Side-chain changes in a minibinder against an IDEAL domain-containing protein

The starting design is a 67-residue minibinder that rests its first and third helices against an IDEAL domain-containing protein from Bacillaceae. All structures and binding changes here are computed predictions, not observations.

Target sequence: MSEYFIATETFEHQIDCFCPEGDHADVLKINKGDVIEVTNEHKFTMINGWYLLVKINDQYVFYMALADLEQYCIKERVLSILEINLKMNFWRFKINEALDTGDEASFLSYTNRLLESSELQIKLENYLNTEAVNHTI

Starting binder: MSEEEKKRVFDESIKRIWEIATKNPDEAIEYAKELIEKYEELYNFFRKALHSLESFRRLVREEEEKQ

A model of the two together, with the target as the first chain:
Amino acid sequence: MSEYFIATETFEHQIDCFCPEGDHADVLKINKGDVIEVTNEHKFTMINGWYLLVKINDQYVFYMALADLEQYCIKERVLSILEINLKMNFWRFKINEALDTGDEASFLSYTNRLLESSELQIKLENYLNTEAVNHTI
Amino acid sequence: MSEEEKKRVFDESIKRIWEIATKNPDEAIEYAKELIEKYEELYNFFRKALHSLESFRRLVREEEEKQ
Repeated sequence: MSEYFIATETFEHQIDCFCPEGDHADVLKINKGDVIEVTNEHKFTMINGWYLLVKINDQYVFYMALADLEQYCIKERVLSILEINLKMNFWRFKINEALDTGDEASFLSYTNRLLESSELQIKLENYLNTEAVNHTI
Repeated sequence: MSEEEKKRVFDESIKRIWEIATKNPDEAIEYAKELIEKYEELYNFFRKALHSLESFRRLVREEEEKQ
């Protein structure tokens, strides 16, 4: 069972090395709009806890620390399908509220936020439609 | 749990979380915490859902404070 996230901004991720020397780490640039597939494969380490096998753009496959993924979620550097759908539902509610009260400034602001969230959702859906199996939420 | 049962439980739980969160984000967060305790084999999945709900609640609260 895979889970899917989308990057909201461009950032760098340090790929941890499991080698005996412990100082060989690669830096991967994750770009805005990249889809992060979190696979069902995982492993546990005594020092850093759980690592999840992830795929980015169906090209880069590596282990990401669960703690790092959680920090990206907390900082909103990545969004889940659940979060995107909740935000879009909330923006639609705020747009309808602005229409009912004649608040043009709020209408324009929330419409722009809905459009931004919709662009991310479309990128994520396009990725999911190109996969052979679509078993996410 | 089998992989099929894990997927079913997760999908059903996420639908329920969504229904609750659209009405009351605080209640959805409490429900997600209950799921984390109930389904040890889905801990990593529900932890990520909890973070999404906390981010969403923060957004709703920030928008309400603009009054």

Helix 1 lies over target Met1, Leu82 and Leu86. Helix 3 runs from target Glu3, past Glu70 and Ser80, to Phe90 and Trp91. Target residues are labelled as such, and all others belong to the binder. Each round is compared with the baseline, the best design so far, and its changes are dropped unless stated otherwise.

1. Q: Ile14 in helix 1 touches target Leu82, and Val60 in helix 3 touches target Phe90. Would ordering p.Ile14Leu with p.Val60Ile give me a better binder? A: No, a far worse one is predicted. The variant has no reliable placement, suggesting that shape matters at one or both sites even when hydrophobic character is kept.

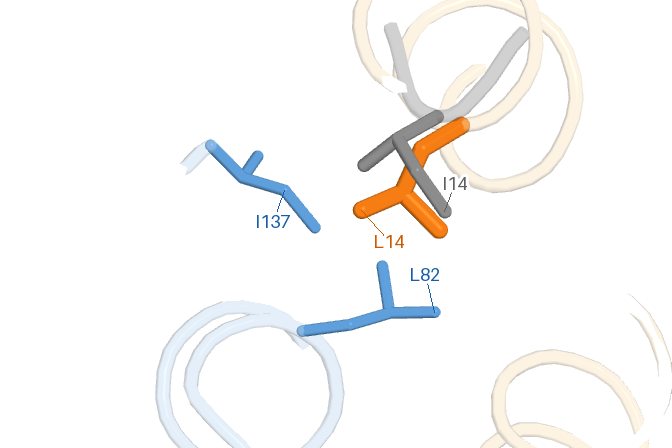
The p.Ile14Leu change near target Leu82, with the old side chain gray, the new one orange and target residues blue. These views use one predicted model apiece and draw its polar contacts as dashes; the description keeps to bonds found in a majority of the models.

2. Q: Trp18 in helix 1 covers target Leu82, Leu86 and Asn89, while His51 in helix 3 meets target Glu70 and Ile74. Should p.Trp18Phe and p.His51Arg go into affinity maturation? A: Yes; they are predicted to boost binding, and both enter the baseline. The binder shifts, Phe18 adds target Asn85 to the old contacts, and Arg51 forms a salt bridge with target Glu3. Either the smaller ring or the charge pairing could be responsible.

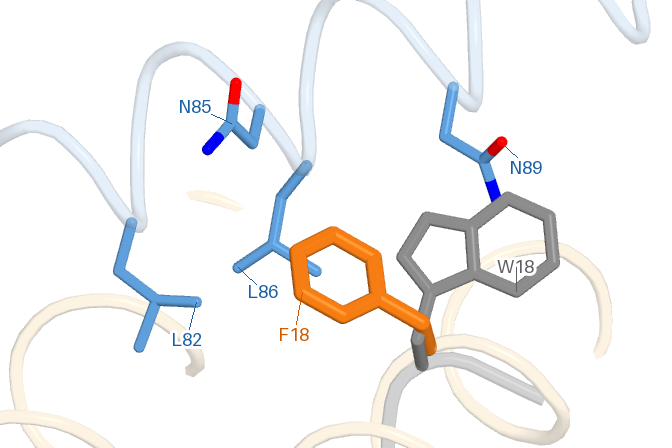
The p.Trp18Phe change among target Leu82, Asn85, Leu86 and Asn89.

3. Q: Thr22 in helix 1 hydrogen-bonds to target Asn89 and touches target Phe90 and Phe93; in helix 3, Phe45 and Lys48 touch target Met1 and Glu3, respectively. Is the p.Thr22Ile, p.Phe45Gln, p.Lys48Leu variant worse than the baseline? A: Yes, modelled binding is far worse. Gln45 meets target Glu3 and Leu48 reaches target Phe5, Leu66, Leu69 and Glu70, but the binder shifts, Ile22 has no lasting contact and Phe18 loses packing. Loosening helix 1 may outweigh the gains.

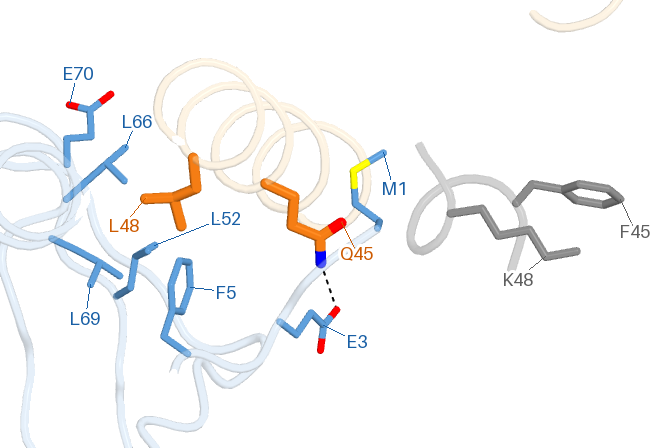
The p.Lys48Leu and p.Phe45Gln changes near target Met1, Glu3, Phe5 and Leu69.

4. Q: Phe45 touches target Met1, Phe56 in helix 3 sits against target Leu86, Lys87 and Phe90, and terminal Gln67 grazes target Lys94 and Tyr110. Would p.Phe45Tyr, p.Phe56Trp and p.Gln67Thr give me a better binder? A: No, a much worse one is expected. No dependable arrangement emerges. Tryptophan may crowd its site, but its effect is not isolated.

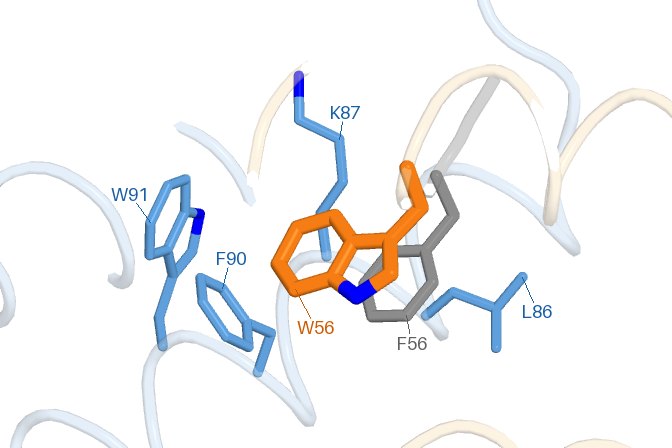
The p.Phe56Trp change beside target Leu86, Lys87, Phe90 and Trp91.

5. Q: Ser52 in helix 3 hydrogen-bonds to target Ser80 and touches target Leu82 and Glu83, one turn from Phe56 and its largely nonpolar site. Should p.Ser52Val and p.Phe56Asp go forward? A: No; they severely undermine predicted binding. The placement becomes uncertain, plausibly because valine lacks the hydroxyl and aspartate brings charge to a greasy surface.

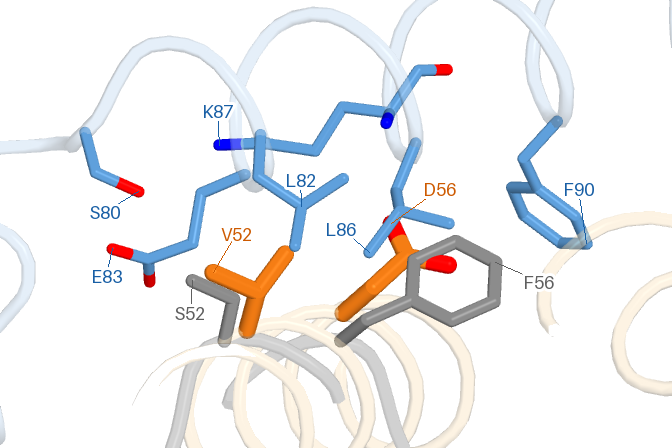
The p.Ser52Val and p.Phe56Asp changes near target Ser80, Leu86 and Phe90.

6. Q: Along helix 3, Ser52 bonds to target Ser80, Leu53 touches target Leu86, and Ser55 hydrogen-bonds to target Glu83. Is the p.Ser52His, p.Leu53Ile, p.Ser55Lys variant worse than the baseline? A: Yes, far worse in the prediction. New contacts cannot be assigned, but larger residues may not fit where the serines sit.

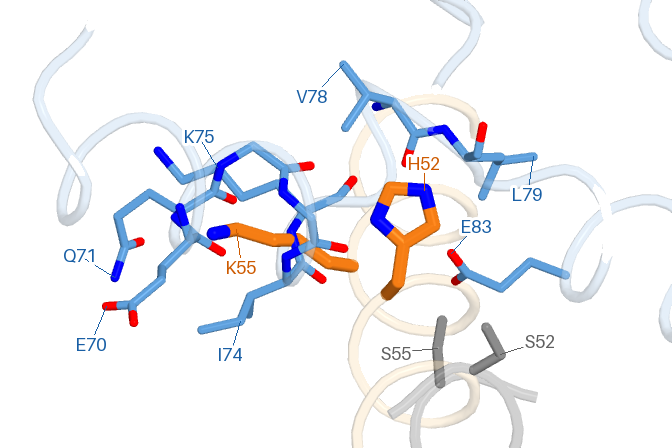
The p.Ser52His and p.Ser55Lys changes overlaid on the baseline pose, with target Glu70, Ile74 and Glu83.

7. Q: Ser52 bonds to target Ser80, while Phe56 and Val60 share target Phe90. Would ordering p.Ser52Ile, p.Phe56Arg and p.Val60Ile improve my binder? A: No, computed binding is much poorer. The variant finds no convincing position, perhaps because it gives up both a hydroxyl and an aromatic ring.

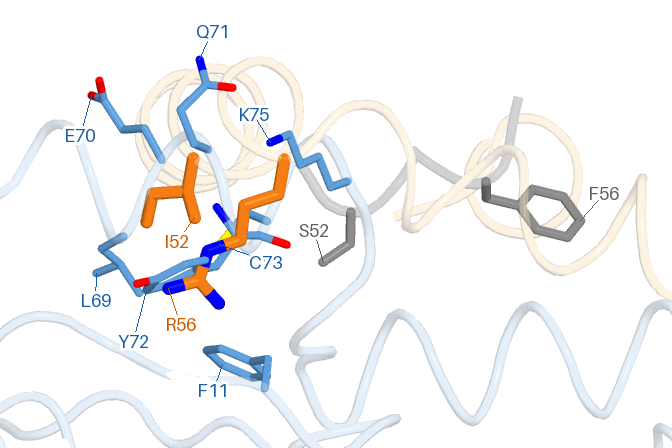
The p.Phe56Arg and p.Ser52Ile changes overlaid on the baseline pose, with target Leu69, Glu70 and Tyr72.

8. Q: Glu63 in helix 3 touches target Phe90 and Trp91, hydrogen-bonds to target Tyr110 and pairs with target Arg113. Phe45 meets target Met1, and Gln67 brushes target Lys94 and Tyr110. Should p.Phe45Val, p.Glu63Met and p.Gln67Ile be adopted? A: No; predicted binding falls steeply. No trustworthy pose results. Methionine cannot replace glutamate's polar bonds, which may contribute.

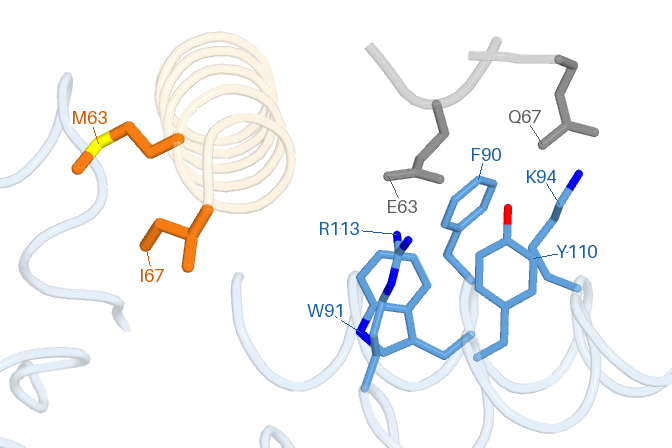
The p.Glu63Met and p.Gln67Ile changes near target Trp91, Tyr110 and Arg113.

9. Q: Ser52 bonds to target Ser80, and Phe56 rests on target Leu86, Lys87 and Phe90. Is the p.Ser52Gly, p.Phe56Trp variant a weaker binder? A: Yes, it is modelled as far weaker. Its placement is unresolved. Tryptophan is again a suspect, though glycine both removes the hydrogen bond and tends to destabilize helices.

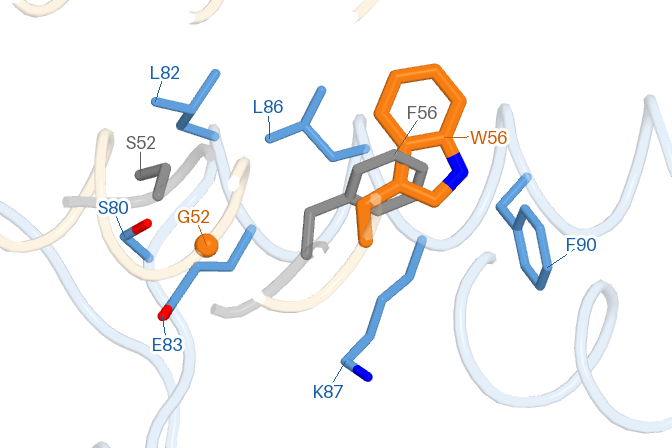
The p.Phe56Trp and p.Ser52Gly changes beside target Ser80, Leu86 and Phe90.

10. Q: Phe18 covers target Leu82, Asn85, Leu86 and Asn89, while Lys66, ending helix 3, lies near the like-charged target Arg113. Would p.Phe18Ser with p.Lys66Glu give me a better binder? A: No, a far worse one is predicted. With no reliable pose, one inference is that losing the ring outweighs any relief of repulsion.

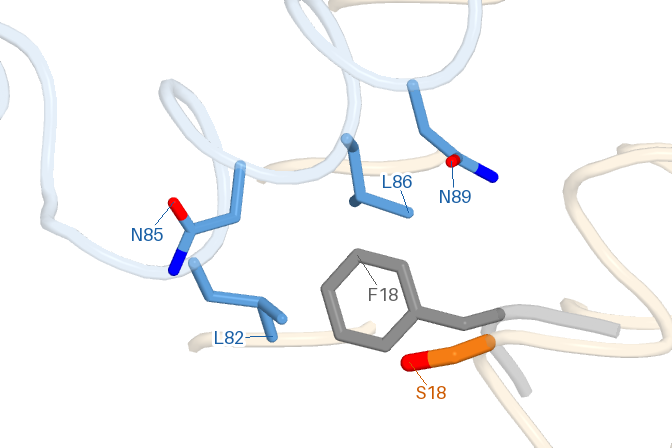
The p.Phe18Ser change among target Leu82, Asn85, Leu86 and Asn89.

11. Q: In helix 1, Ala21 just reaches target Leu86, and Thr22 contacts target Asn89, Phe90 and Phe93. Should p.Ala21Ser and p.Thr22Ile go into affinity maturation? A: No; they are expected to undermine binding badly. The new interface is uncertain. Ile22 cannot keep threonine's hydrogen bond and also features in round 3, but is not tested alone.

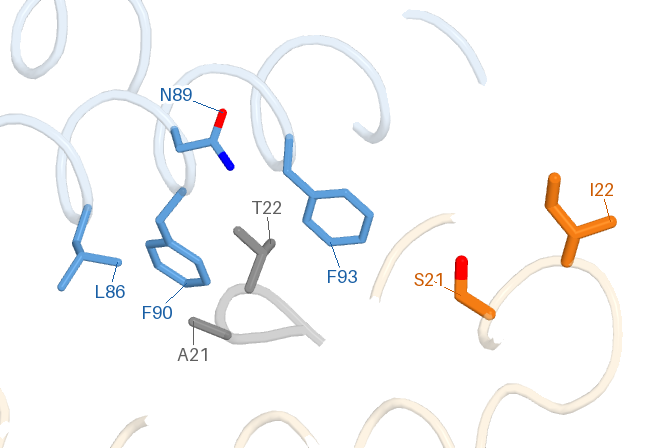
The p.Thr22Ile and p.Ala21Ser changes near target Leu86, Asn89, Phe90 and Phe93.

12. Q: Asp11 in helix 1 has no persistent target contact, whereas Ser52 bonds to target Ser80. Is the p.Asp11Glu, p.Ser52Ile variant worse than the baseline? A: Yes, computed binding is far worse. No clear pose emerges. Losing the serine is the likelier cause, since the other change is conservative and peripheral.

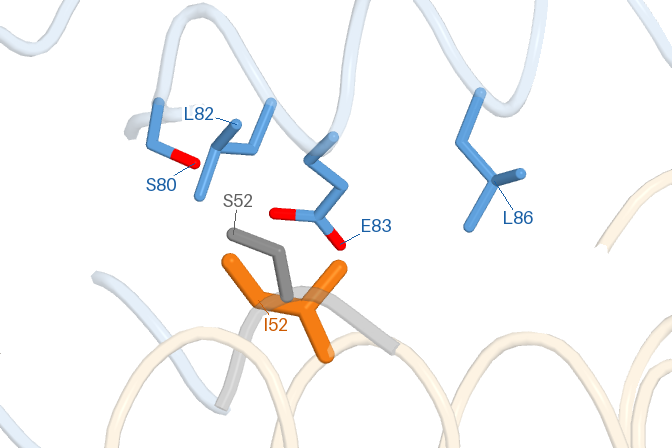
The p.Ser52Ile change beside target Ser80, Leu82, Glu83 and Leu86.

13. Q: Phe56 lies against target Leu86, Lys87 and Phe90. Would ordering p.Phe56Arg alone give me a better binder? A: No, the prediction is far worse. This single change leaves no dependable placement, probably because it trades ring packing for a charge on a mostly nonpolar patch.

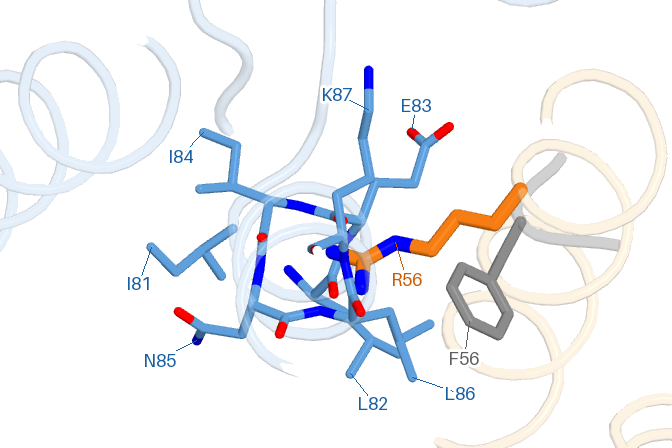
The p.Phe56Arg change overlaid on the baseline pose, with target Glu83, Leu86 and Lys87.

14. Q: Lys48 leans on target Glu3. Should p.Lys48Asn go forward? A: Yes; it boosts predicted binding and joins the baseline. Asn48 hydrogen-bonds to target Glu3 and touches target Phe5. The binder shifts, bringing Phe10, Ile17 and Ala21 onto target Met1, Leu82 and Leu86, respectively, while Thr22 leaves target Phe90 and Phe93. A shorter, neutral side chain may allow better seating.

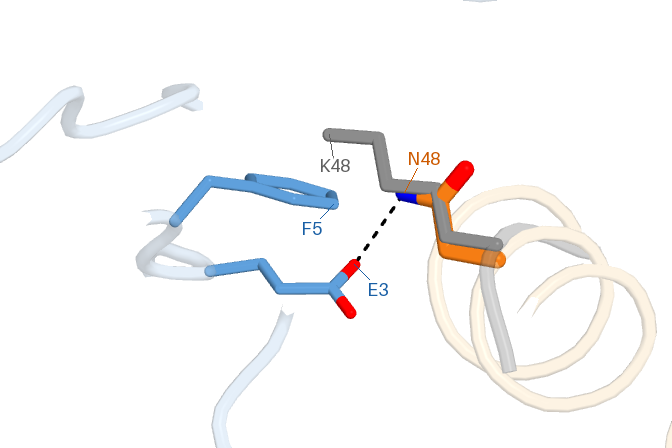
The p.Lys48Asn change beside target Glu3 and Phe5.

15. Q: Binder Glu3 in helix 1 hydrogen-bonds to the backbone of target Met1, Phe45 touches target Met1, Ser2 and Glu3, and Asn48 contacts target Glu3 and Phe5. Is the p.Glu3Lys, p.Phe45His, p.Asn48Leu variant worse than the baseline? A: No, it is predicted to be better, and all three changes are kept. Lys3 only grazes target Met1. His45 touches target Met1 and Val38 and hydrogen-bonds to target Glu3, while Leu48 covers target Phe5, Leu66, Leu69 and Glu70. Histidine may take over the polar role as leucine adds packing. Given round 3, leucine's value may depend on its companions.

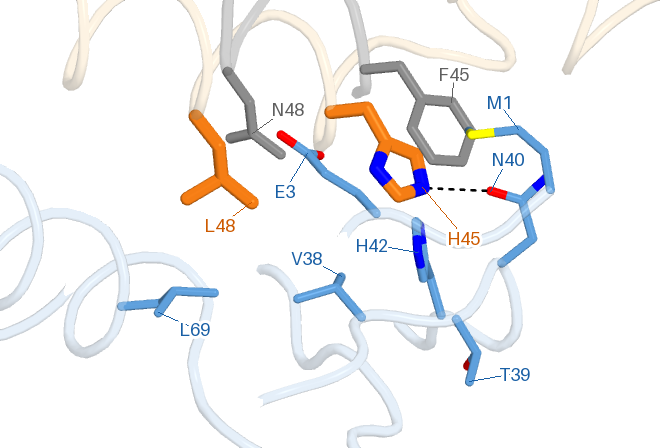
The p.Phe45His and p.Asn48Leu changes near target Met1, Glu3, Val38 and Leu69.

16. Q: Ala21 now rests on target Leu86. Would p.Ala21Ile give me a better binder? A: No, a worse one is expected. Ile21 keeps that contact, but Ile17 loses target Leu82 and Phe18 loses target Asn89, suggesting that extra bulk displaces its neighbours.

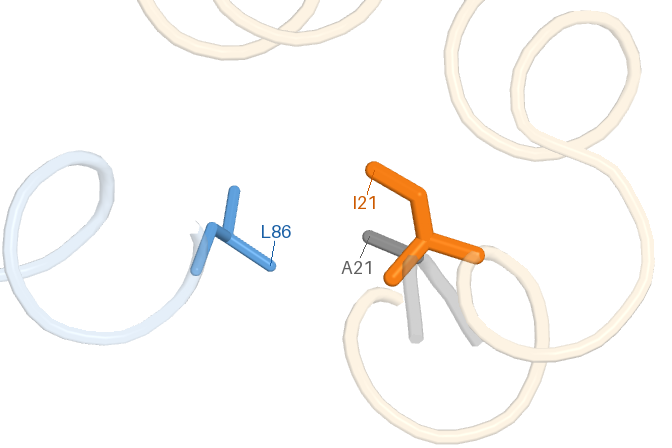
The p.Ala21Ile change against target Leu86.

17. Q: Ala21 touches target Leu86, while Asn44 in helix 3 hydrogen-bonds to target His42 and meets target Trp50 and Leu52. Should p.Ala21Leu and p.Asn44Ala be adopted? A: No; modelled binding drops sharply. Leu21 still reaches target Leu86 and Ala44 touches target Leu66, but Ile17 and Phe18 again lose contacts. Crowding and the missing hydrogen bond may both contribute.

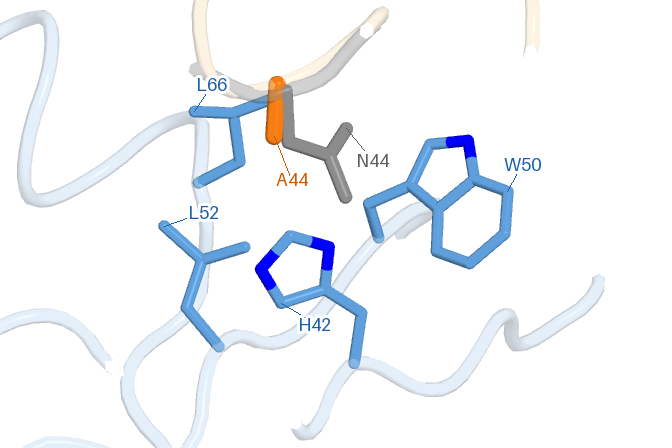
The p.Asn44Ala change among target His42, Trp50, Leu52 and Leu66.

18. Q: Val60 touches target Phe90, and Glu63 contacts target Phe90, Trp91 and Tyr110. Is the p.Val60Asp, p.Glu63Asn variant worse than the baseline? A: Yes, predicted binding is far worse. Asp60 scarcely reaches target Phe90, and Asn63 holds no lasting contact. Aspartate probably suits the aromatic surface poorly, and asparagine may be too short.

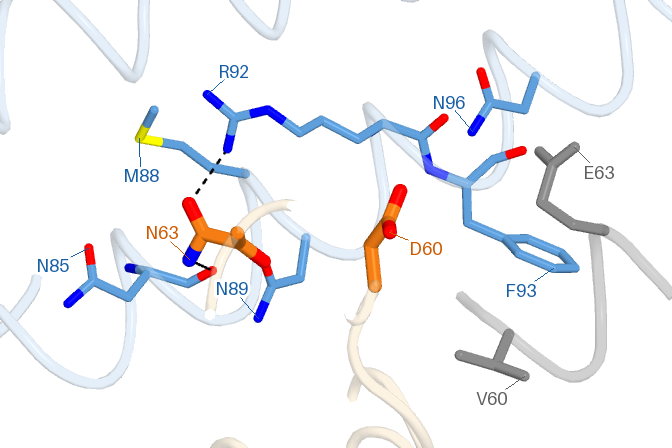
The p.Glu63Asn and p.Val60Asp changes with target Asn89, Arg92 and Phe93.

The best design comes from round 15 and is predicted to bind far better than the start. Relative to that start, it carries p.Glu3Lys, p.Trp18Phe, p.Phe45His, p.Lys48Leu and p.His51Arg.

Final binder: MSKEEKKRVFDESIKRIFEIATKNPDEAIEYAKELIEKYEELYNHFRLALRSLESFRRLVREEEEKQ

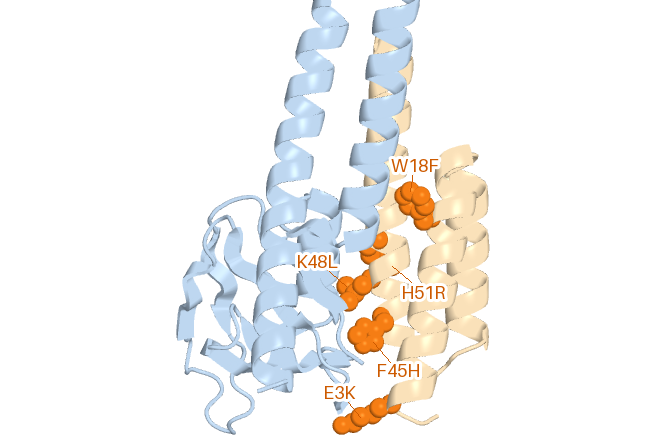
The final complex, with the target pale blue, the binder pale orange and side chains that differ from the start as orange spheres.

The predictions favor nonpolar cover for target Leu82, Leu86 and Phe90, supplied by Ile14, Ile17, Phe18, Leu53, Phe56 and Val60, with a small alanine at position 21. Near target Glu3 and Phe5, they favor a neutral residue at 48 and a hydrogen bond to the glutamate, either from Asn48 or, in the best design, from His45 alongside Leu48.

That design also pairs Asn44 with target His42, Arg47 and Arg51 with target Glu70, Ser52 with target Ser80, Ser55 with target Glu76 and Glu83, and Glu63 with target Tyr110.

The clearest things to avoid, each tested alone, are arginine at 56 and the bulkier isoleucine at 21. The predictions also disfavor replacing Ser52, Asn44 or Glu63, removing the ring at 18, and placing aspartate at 60, although that evidence comes only from combined changes.